# Reshaping a nanobody against a Terrabacter SRPBCC protein

The starting design is a 116-residue nanobody modelled against an SRPBCC family protein from Terrabacter. Every structure and binding verdict here comes from prediction, with nothing measured.

Target: MSLMARLEKRWDARRTGLEPISCEVSTTVAASRERVWTFLVHPRSAQLLDPTVVKAFRVPGTPMAGVGEQHCTVLRQGDILAAHLTELVAIDAPRSIAFRSLTVPGGFLSSYGLEEVHGGCLLTYRVEGQVAAGSGAAAERAARSNATEALTMLRAVVESGAILPPPD

Starting nanobody: EVQLVESGGGLVQAGGSLRLSCAASGSTISSNFVGWYRQAPGKQRVVVASINKKGRILYSNSVKGRFTISRDNAKNTVYLQMNSLKPEDTAVYYCWLVDNDGRDYWGQGTQVTVSS

Modelled complex:
């Protein structure tokens, strides 16, 4: 990398204060694409998959099963409760769904893709966004670790024969 | 290379108990998603119990209240305590680990046979 390229890279980071991150993880679930889709889009899926989640629900008054639908997830973090809001920005049932974060800074976008494969369903998760300059490598490692955990939990729940409660 | 070695299987009468152990090498139990699957003759392999790196535990409905998964991070070992065993629990039990890149690792399996 030339001196000018290094200086331009420093200038860009200093000017914006942000750097991009992205990751992609996949797992194969021994279940039909339709069954995986049902768990994935269920309004209370976060409660079923993560014991730190106190409540997960579709925000009343937002669209149902369409672009603009908003979801709230309330998490217990020690002695405090935190809320995370997301908005559905793209859906092509039962193949893909994408959300943007309304509460985490950095323009975070996440998406799930489902593909029928021999023996089940290939579930792919992608996340991208921006974080403080200098923290990108650590943030990508954390995002990959968290995504792998979430997908593995979803696979285990779906493959356990779990039955979803009725949607609200 | 990650290796998983199960032990503790065997023949037991209905109502009895067994404890399965899975010793891991080449990877750390506490840093990974670990658990147990079982495969009955002629059936697909299904999850029995799992524990993630944050300690969240999942049981299949068929074993809730009877089986307990635990881990000993110092021994790098995951356990499955199986109580009130039924003939329907007869299967090969596999230790299972998923690393941070999503790669699966499986043990060779240990047979559990529950007689009536």
């Amino acid at each position: 990398m030339s001196l000018m390229a290094r200086l331009e890279k420093r200038w860009d980071a200093r000017r914006t204060g942000l750097e991009p991150i992205s990751c992609e993880v996949s797992t194969t679930v021994a279940a039909s694409r339709e069954r995986v889709w049902t768990f994935l889009v269920h309004p209370r899926s976060a409660q079923l998959l993560d014991p730190t989640v106190v409540k997960a629900f579709r925000v009343p008054g937002t669209p149902m099963a369409g672009v603009g639908e908003q979801h709230c997830t309330v998490l217990r973090q020690g002695d405090i409760l935190a809320a995370h809001l997301t908005e559905l920005v793209a859906i092509d049932a039962p193949r893909s769904i994408a959300f943007r974060s309304l509460t985490v800074p950095g323009g975070f976008l996440s998406s799930y893709g489902l593909e029928e494969v021999h023996g089940g369903c290939l579930l792919t998760y992608r996340v991208e966004g921006q974080v403080a300059a200098g923290s990108g490598a650590a943030a990508e490692r954390a995002a990959r670790s968290n995504a792998t955990e979430a997908l593995t939990m979803l696979r285990a729940v779906v493959e356990s024969g779990a039955i979803l409660p009725p949607p609200d | 290379e990650v290796q998983l070695v199960e032990s503790g299987g065997g023949l037991v009468q209905a109502g009895g108990s067994l404890r399965l152990s899975c010793a891991a090498s080449g990877s750390t139990i506490s840093s990974n998603f670990v658990g147990w699957y079982r495969q009955a003759p002629g059936k697909q392999r299904v999850v029995v119990a799992s524990i993630n790196k944050k300690g969240r535990i999942l049981y299949s409905n068929s074993v809730k209240g009877r089986f307990t998964i635990s881990r000993d991070n110092a021994k790098n070992t995951v356990y499955l305590q199986m109580n009130s065993l039924k003939p329907e629990d007869t299967a090969v039990y596999y230790c299972w680990l998923v690393d941070n890149d999503g790669r699966d690792y499986w043990g060779q399996g240990t047979q559990v046979t529950v007689s009536s």

Numbering runs sequentially along each chain, without an antibody scheme. The nanobody sits mainly on a helical stretch of the target, from Ser145 to Ser160. Phe33 in its first binding loop, CDR1, rests on target Glu149, Thr152, Met153 and Ala156. CDR2 meets the same stretch and reaches a loop around target Pro51, while CDR3 covers target Thr148, Thr152 and Arg155. Framework residues Tyr37 and Val47 meet target Glu159.

Each mutant swaps nanobody residues in the reference, meaning the best design so far, and is compared with it.

## 1. Phe33Ile, Lys53Ser, Val98Ala and Asn100Thr

In the mutant carrying Phe33Ile, Lys53Ser, Val98Ala and Asn100Thr, predicted recognition of the target is far poorer. In the reference, Phe33 and Val98 lie against target Thr152, Lys53 hydrogen-bonds to target Ser145, and the Asn100 backbone bonds to target Thr148. Smaller side chains may leave gaps, but the mutant cannot be placed reliably and no single swap can be blamed.

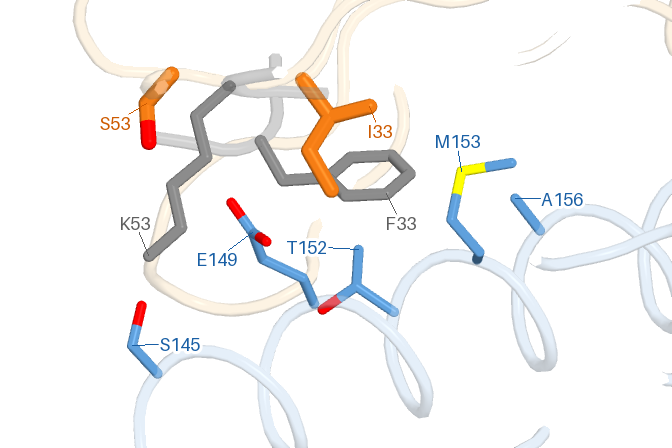
Phe33Ile and Lys53Ser, with old side chains gray, new ones orange, and target residues including Ser145, Glu149 and Met153 blue. The close-ups each come from a single predicted structure, whose polar contacts are dashed; a bond that most other predictions lack is treated as absent in the text.

## 2. Asn52Tyr and Asp104Trp

Asn52Tyr with Asp104Trp is flagged for a large predicted affinity loss. In the reference, CDR2 Asn52 touches target Glu149, and CDR3 Asp104 forms a salt bridge with target Arg155. Tryptophan cannot supply that charge, and tyrosine may crowd the helix, though there is no trustworthy pose to confirm either explanation.

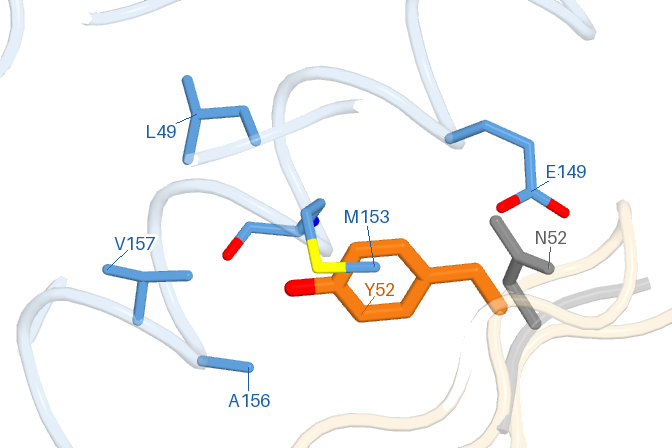
Asn52Tyr, laid onto the earlier design's pose, near target Leu49, Glu149 and Met153.

## 3. Phe33Tyr

For Phe33Tyr, the computed binding outcome against the reference is a loss. The new ring still meets target Glu149, Thr152 and Met153 but leaves Ala156. Tyrosine adds only a hydroxyl, which suggests that this largely nonpolar patch accommodates a polar tip poorly.

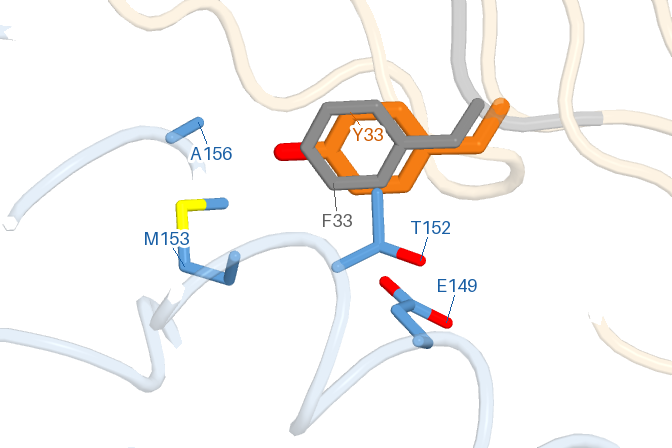
Phe33Tyr with target Glu149, Thr152, Met153 and Ala156.

## 4. Lys53Asn and Asp99Val

According to the prediction, the mutant with Lys53Asn and Asp99Val binds far worse than the reference. Asparagine may be too short to reach target Ser145, and it lacks lysine's positive charge beside target Glu149. CDR3 Asp99 only grazes target Thr148 but could help shape its own loop. With the mutant's placement uncertain, either swap may be responsible.

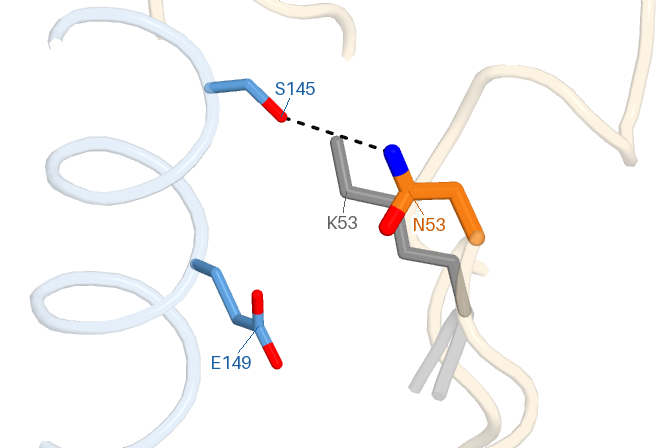
Lys53Asn with target Ser145 and Glu149.

## 5. Arg56Tyr and Asn100Asp

Per the model, Arg56Tyr with Asn100Asp probably enhances recognition of the target. CDR2 Arg56 hydrogen-bonds to the backbone of target Leu49 and touches Asp50 and Pro51, whereas tyrosine keeps only the Pro51 contact. Nanobody position 100 retains its backbone bond to target Thr148. Aromatic rings often sit well on proline, which may help, but the swaps are not tested apart. Both enter the new reference.

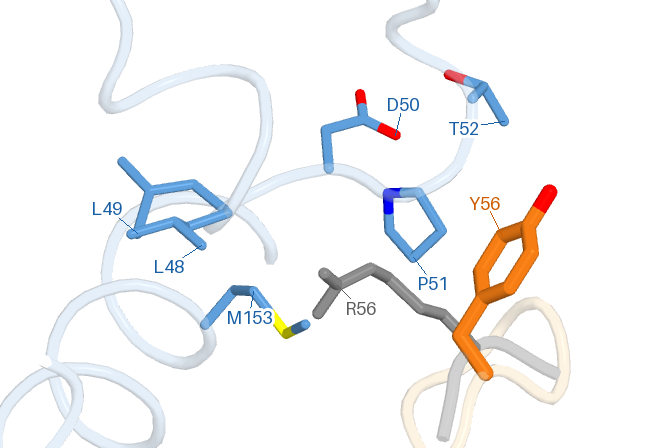
Arg56Tyr with target Leu49, Asp50 and Pro51.

## 6. Val98Gln

In silico, Val98Gln should lower affinity for the target. This CDR3 glutamine keeps valine's contact with target Thr152, adds a hydrogen bond to it and reaches Thr148. New framework contacts appear too, but Tyr37 loses its hydrogen bond to target Glu159, and the Lys53 backbone loses its bond to target Glu149. The longer side chain may shift the whole nanobody, so that local gains cost more elsewhere.

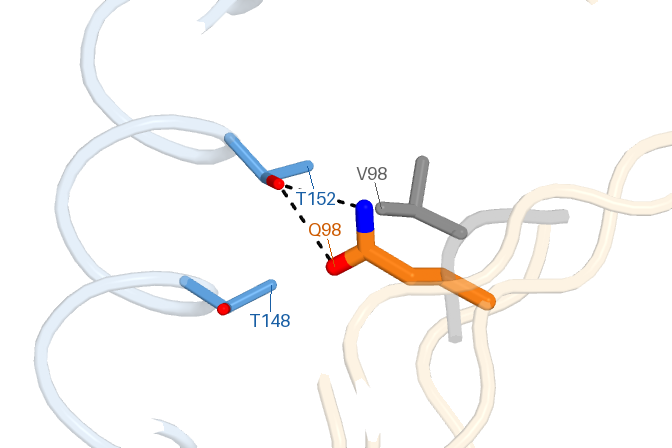
Val98Gln with target Thr148 and Thr152.

## 7. Val98Pro

In the Val98Pro mutant, modelled recognition is much poorer. Proline still rests on target Thr152, yet nanobody Asn52 and the Lys53 backbone lose their hydrogen bonds to target Glu149. Proline restricts the backbone and lacks an amide hydrogen, so it may distort CDR3 and disturb how CDR2 is seated.

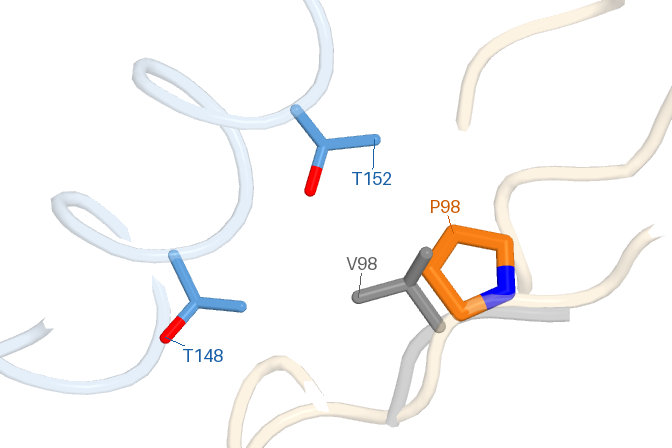
Val98Pro with target Thr148 and Thr152.

## 8. Ser50Asp

Ser50Asp draws a flag for a steep drop in predicted affinity. The small CDR2 serine just brushes target Ala156, and the mutant yields no dependable complex. A plausible reason is that aspartate must shed water to sit by a nonpolar surface that offers its charge no partner.

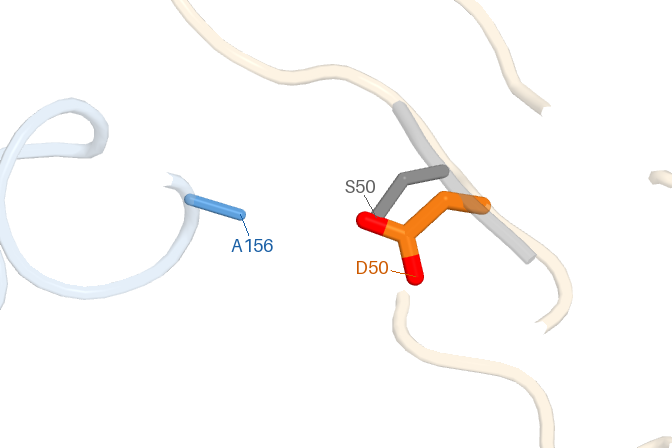
Ser50Asp with target Ala156.

## 9. Ser50Tyr and Tyr59Phe

For Ser50Tyr with Tyr59Phe, the computed outcome is a large binding loss. Tyr50 presses against target Met153 and Ala156, but the Lys53 backbone bond to target Glu149 disappears. Nanobody position 59 makes no lasting target contact with either ring. Bulk at position 50 may wedge CDR2 away, although Tyr59Phe could contribute indirectly.

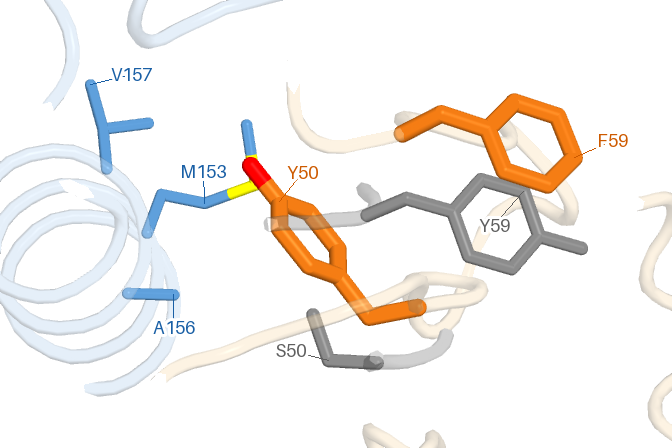
Ser50Tyr and Tyr59Phe with target Met153, Ala156 and Val157.

## 10. Asp100Glu

The Asp100Glu mutant is predicted to bind about as well as the reference. The backbone hydrogen bond to target Thr148 fades to a glancing contact, suggesting that this bond is dispensable here. Glutamate preserves the charge but brings no clear benefit, so Asp100 stays.

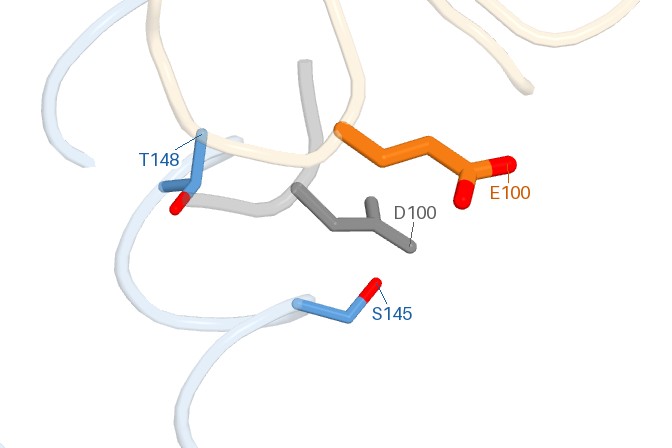
Asp100Glu with target Ser145 and Thr148.

## 11. Asn52Arg, Tyr56Phe, Asp100Arg and Gly102Asn

Per the model, combining Asn52Arg, Tyr56Phe, Asp100Arg and Gly102Asn probably impairs recognition severely. In the reference, Asn52 bonds to target Glu149, Tyr56 leans on target Pro51, and Asp100 and Gly102 lie by target Thr148. Arginine might seem a good partner for Glu149, but it may be too long to fit. No convincing pose emerges, leaving the cause unresolved.

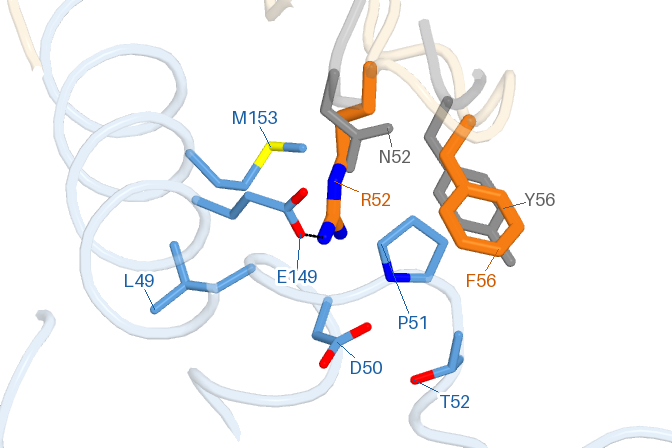
Asn52Arg and Tyr56Phe with target Pro51, Glu149 and Met153.

## 12. Asn52Ser

In silico, Asn52Ser should raise affinity. Serine keeps a hydrogen bond to target Glu149 while giving up asparagine's packing against it. The nanobody's Lys54 backbone now bonds to Glu149 as well, and framework Gln44 bonds to the backbone of target Ala30. The shorter side chain may let CDR2 close more neatly around the glutamate. This mutant becomes the reference.

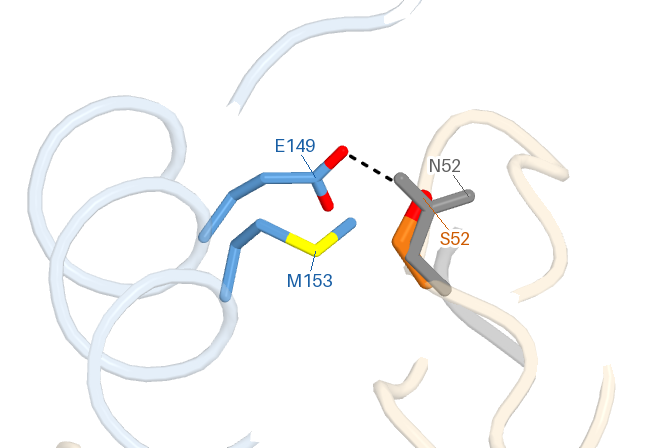
Asn52Ser with target Glu149 and Met153.

## 13. Phe33Arg and Asp100Glu

With Phe33Arg and Asp100Glu, predicted recognition is far poorer. The reference has Phe33 on target Thr152, Met153 and Ala156, and the Asp100 backbone bonded to target Thr148, but the mutant has no reliable placement. Since Asp100Glu alone is neutral in an earlier reference, the likelier cause is replacing a nonpolar ring with a charged chain.

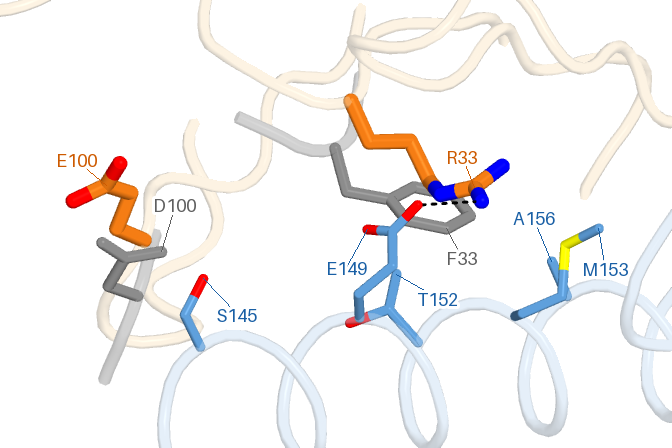
Phe33Arg and Asp100Glu with target Ser145, Thr152 and Met153.

## 14. Lys53His and Asp101Ser

Lys53His with Asp101Ser is flagged as making little difference to predicted affinity. Histidine gives up lysine's bonds to target Ser145, keeps the backbone bond to Glu149 and adds a side-chain bond there. Ser101 drops a faint contact with target Arg144, and the Lys54 and Asp100 backbones lose their bonds to the target. The new bond may offset these losses. Neither swap is kept.

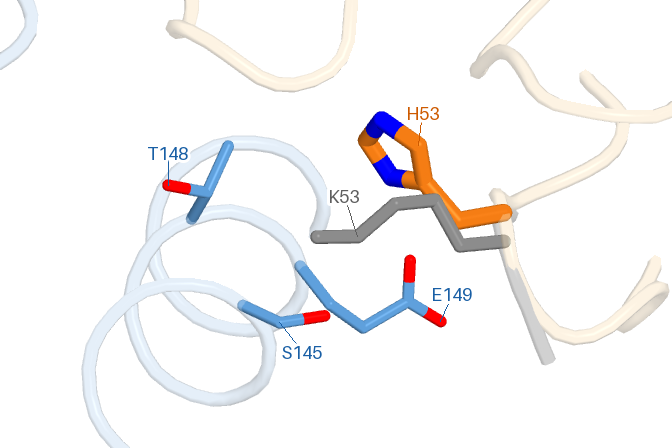
Lys53His with target Ser145, Thr148 and Glu149.

## 15. Thr28Asp, Ile29Val, Leu58Val and Asp104Glu

For Thr28Asp, Ile29Val, Leu58Val and Asp104Glu together, the computed binding outcome is a gain. CDR1 positions 28 and 29 have no steady partner before or after. Val58 keeps target Ala156 and Val157 and adds Met153, while Glu104 preserves the salt bridge to target Arg155.

Framework Tyr37 and Asn61 gain hydrogen bonds to target Arg155 and Ser160, respectively, and Gln44 trades target Ala30 for Gly119. Nanobody Phe33 and Val47 leave target Ala156. This suggests a modest reseating, for which no single swap can take credit. All four are carried forward.

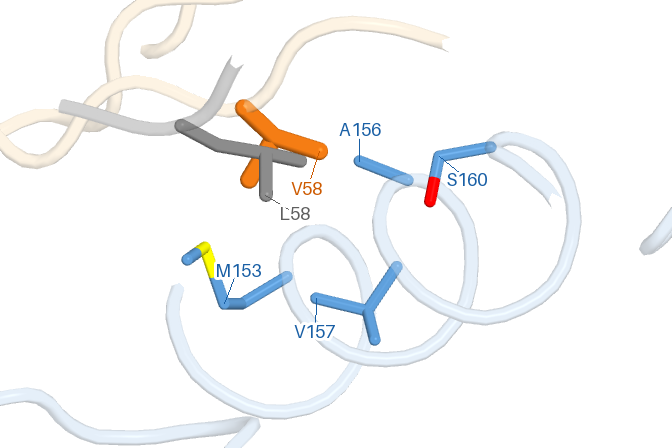
Leu58Val with target Met153, Ala156, Val157 and Ser160.

## The resulting design and what the target favors

Mutant 15 is the best design overall, with a confidently modelled interface and far better predicted binding than the start. It carries Thr28Asp, Ile29Val, Asn52Ser, Arg56Tyr, Leu58Val, Asn100Asp and Asp104Glu.

Final nanobody: EVQLVESGGGLVQAGGSLRLSCAASGSDVSSNFVGWYRQAPGKQRVVVASISKKGYIVYSNSVKGRFTISRDNAKNTVYLQMNSLKPEDTAVYYCWLVDDDGREYWGQGTQVTVSS

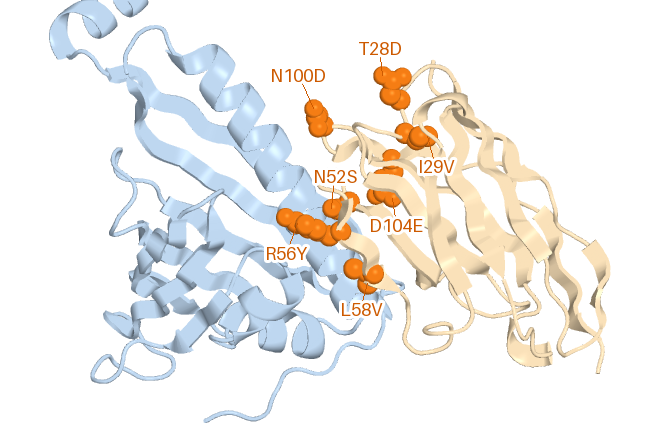
The whole final complex, with the target pale blue, the nanobody pale orange and side chains that differ from the start as orange spheres.

The predictions favor nonpolar cover for target Thr152, Met153, Ala156 and Val157, supplied by nanobody Phe33, Val58, Trp96 and Val98. At target Glu149 they favor a small hydrogen-bonding side chain, Ser52, supported by the backbone at nanobody positions 53 and 54. The best design also pairs an acid at 104 with target Arg155, Tyr37 with target Arg155 and Glu159, and Tyr56 with target Pro51, though none of these is tested alone. Nanobody position 100 accepts either acid, and 53 appears to tolerate histidine.

On the nanobody, the predictions argue against a polar tip or charge at 33, aspartate at 50, and glutamine or proline at 98. Bulky residues at 50 and 52 also look unfavorable, on the weaker evidence of combined swaps. Extra contacts are best treated with caution when they come at the expense of CDR2's modelled hold on target Glu149.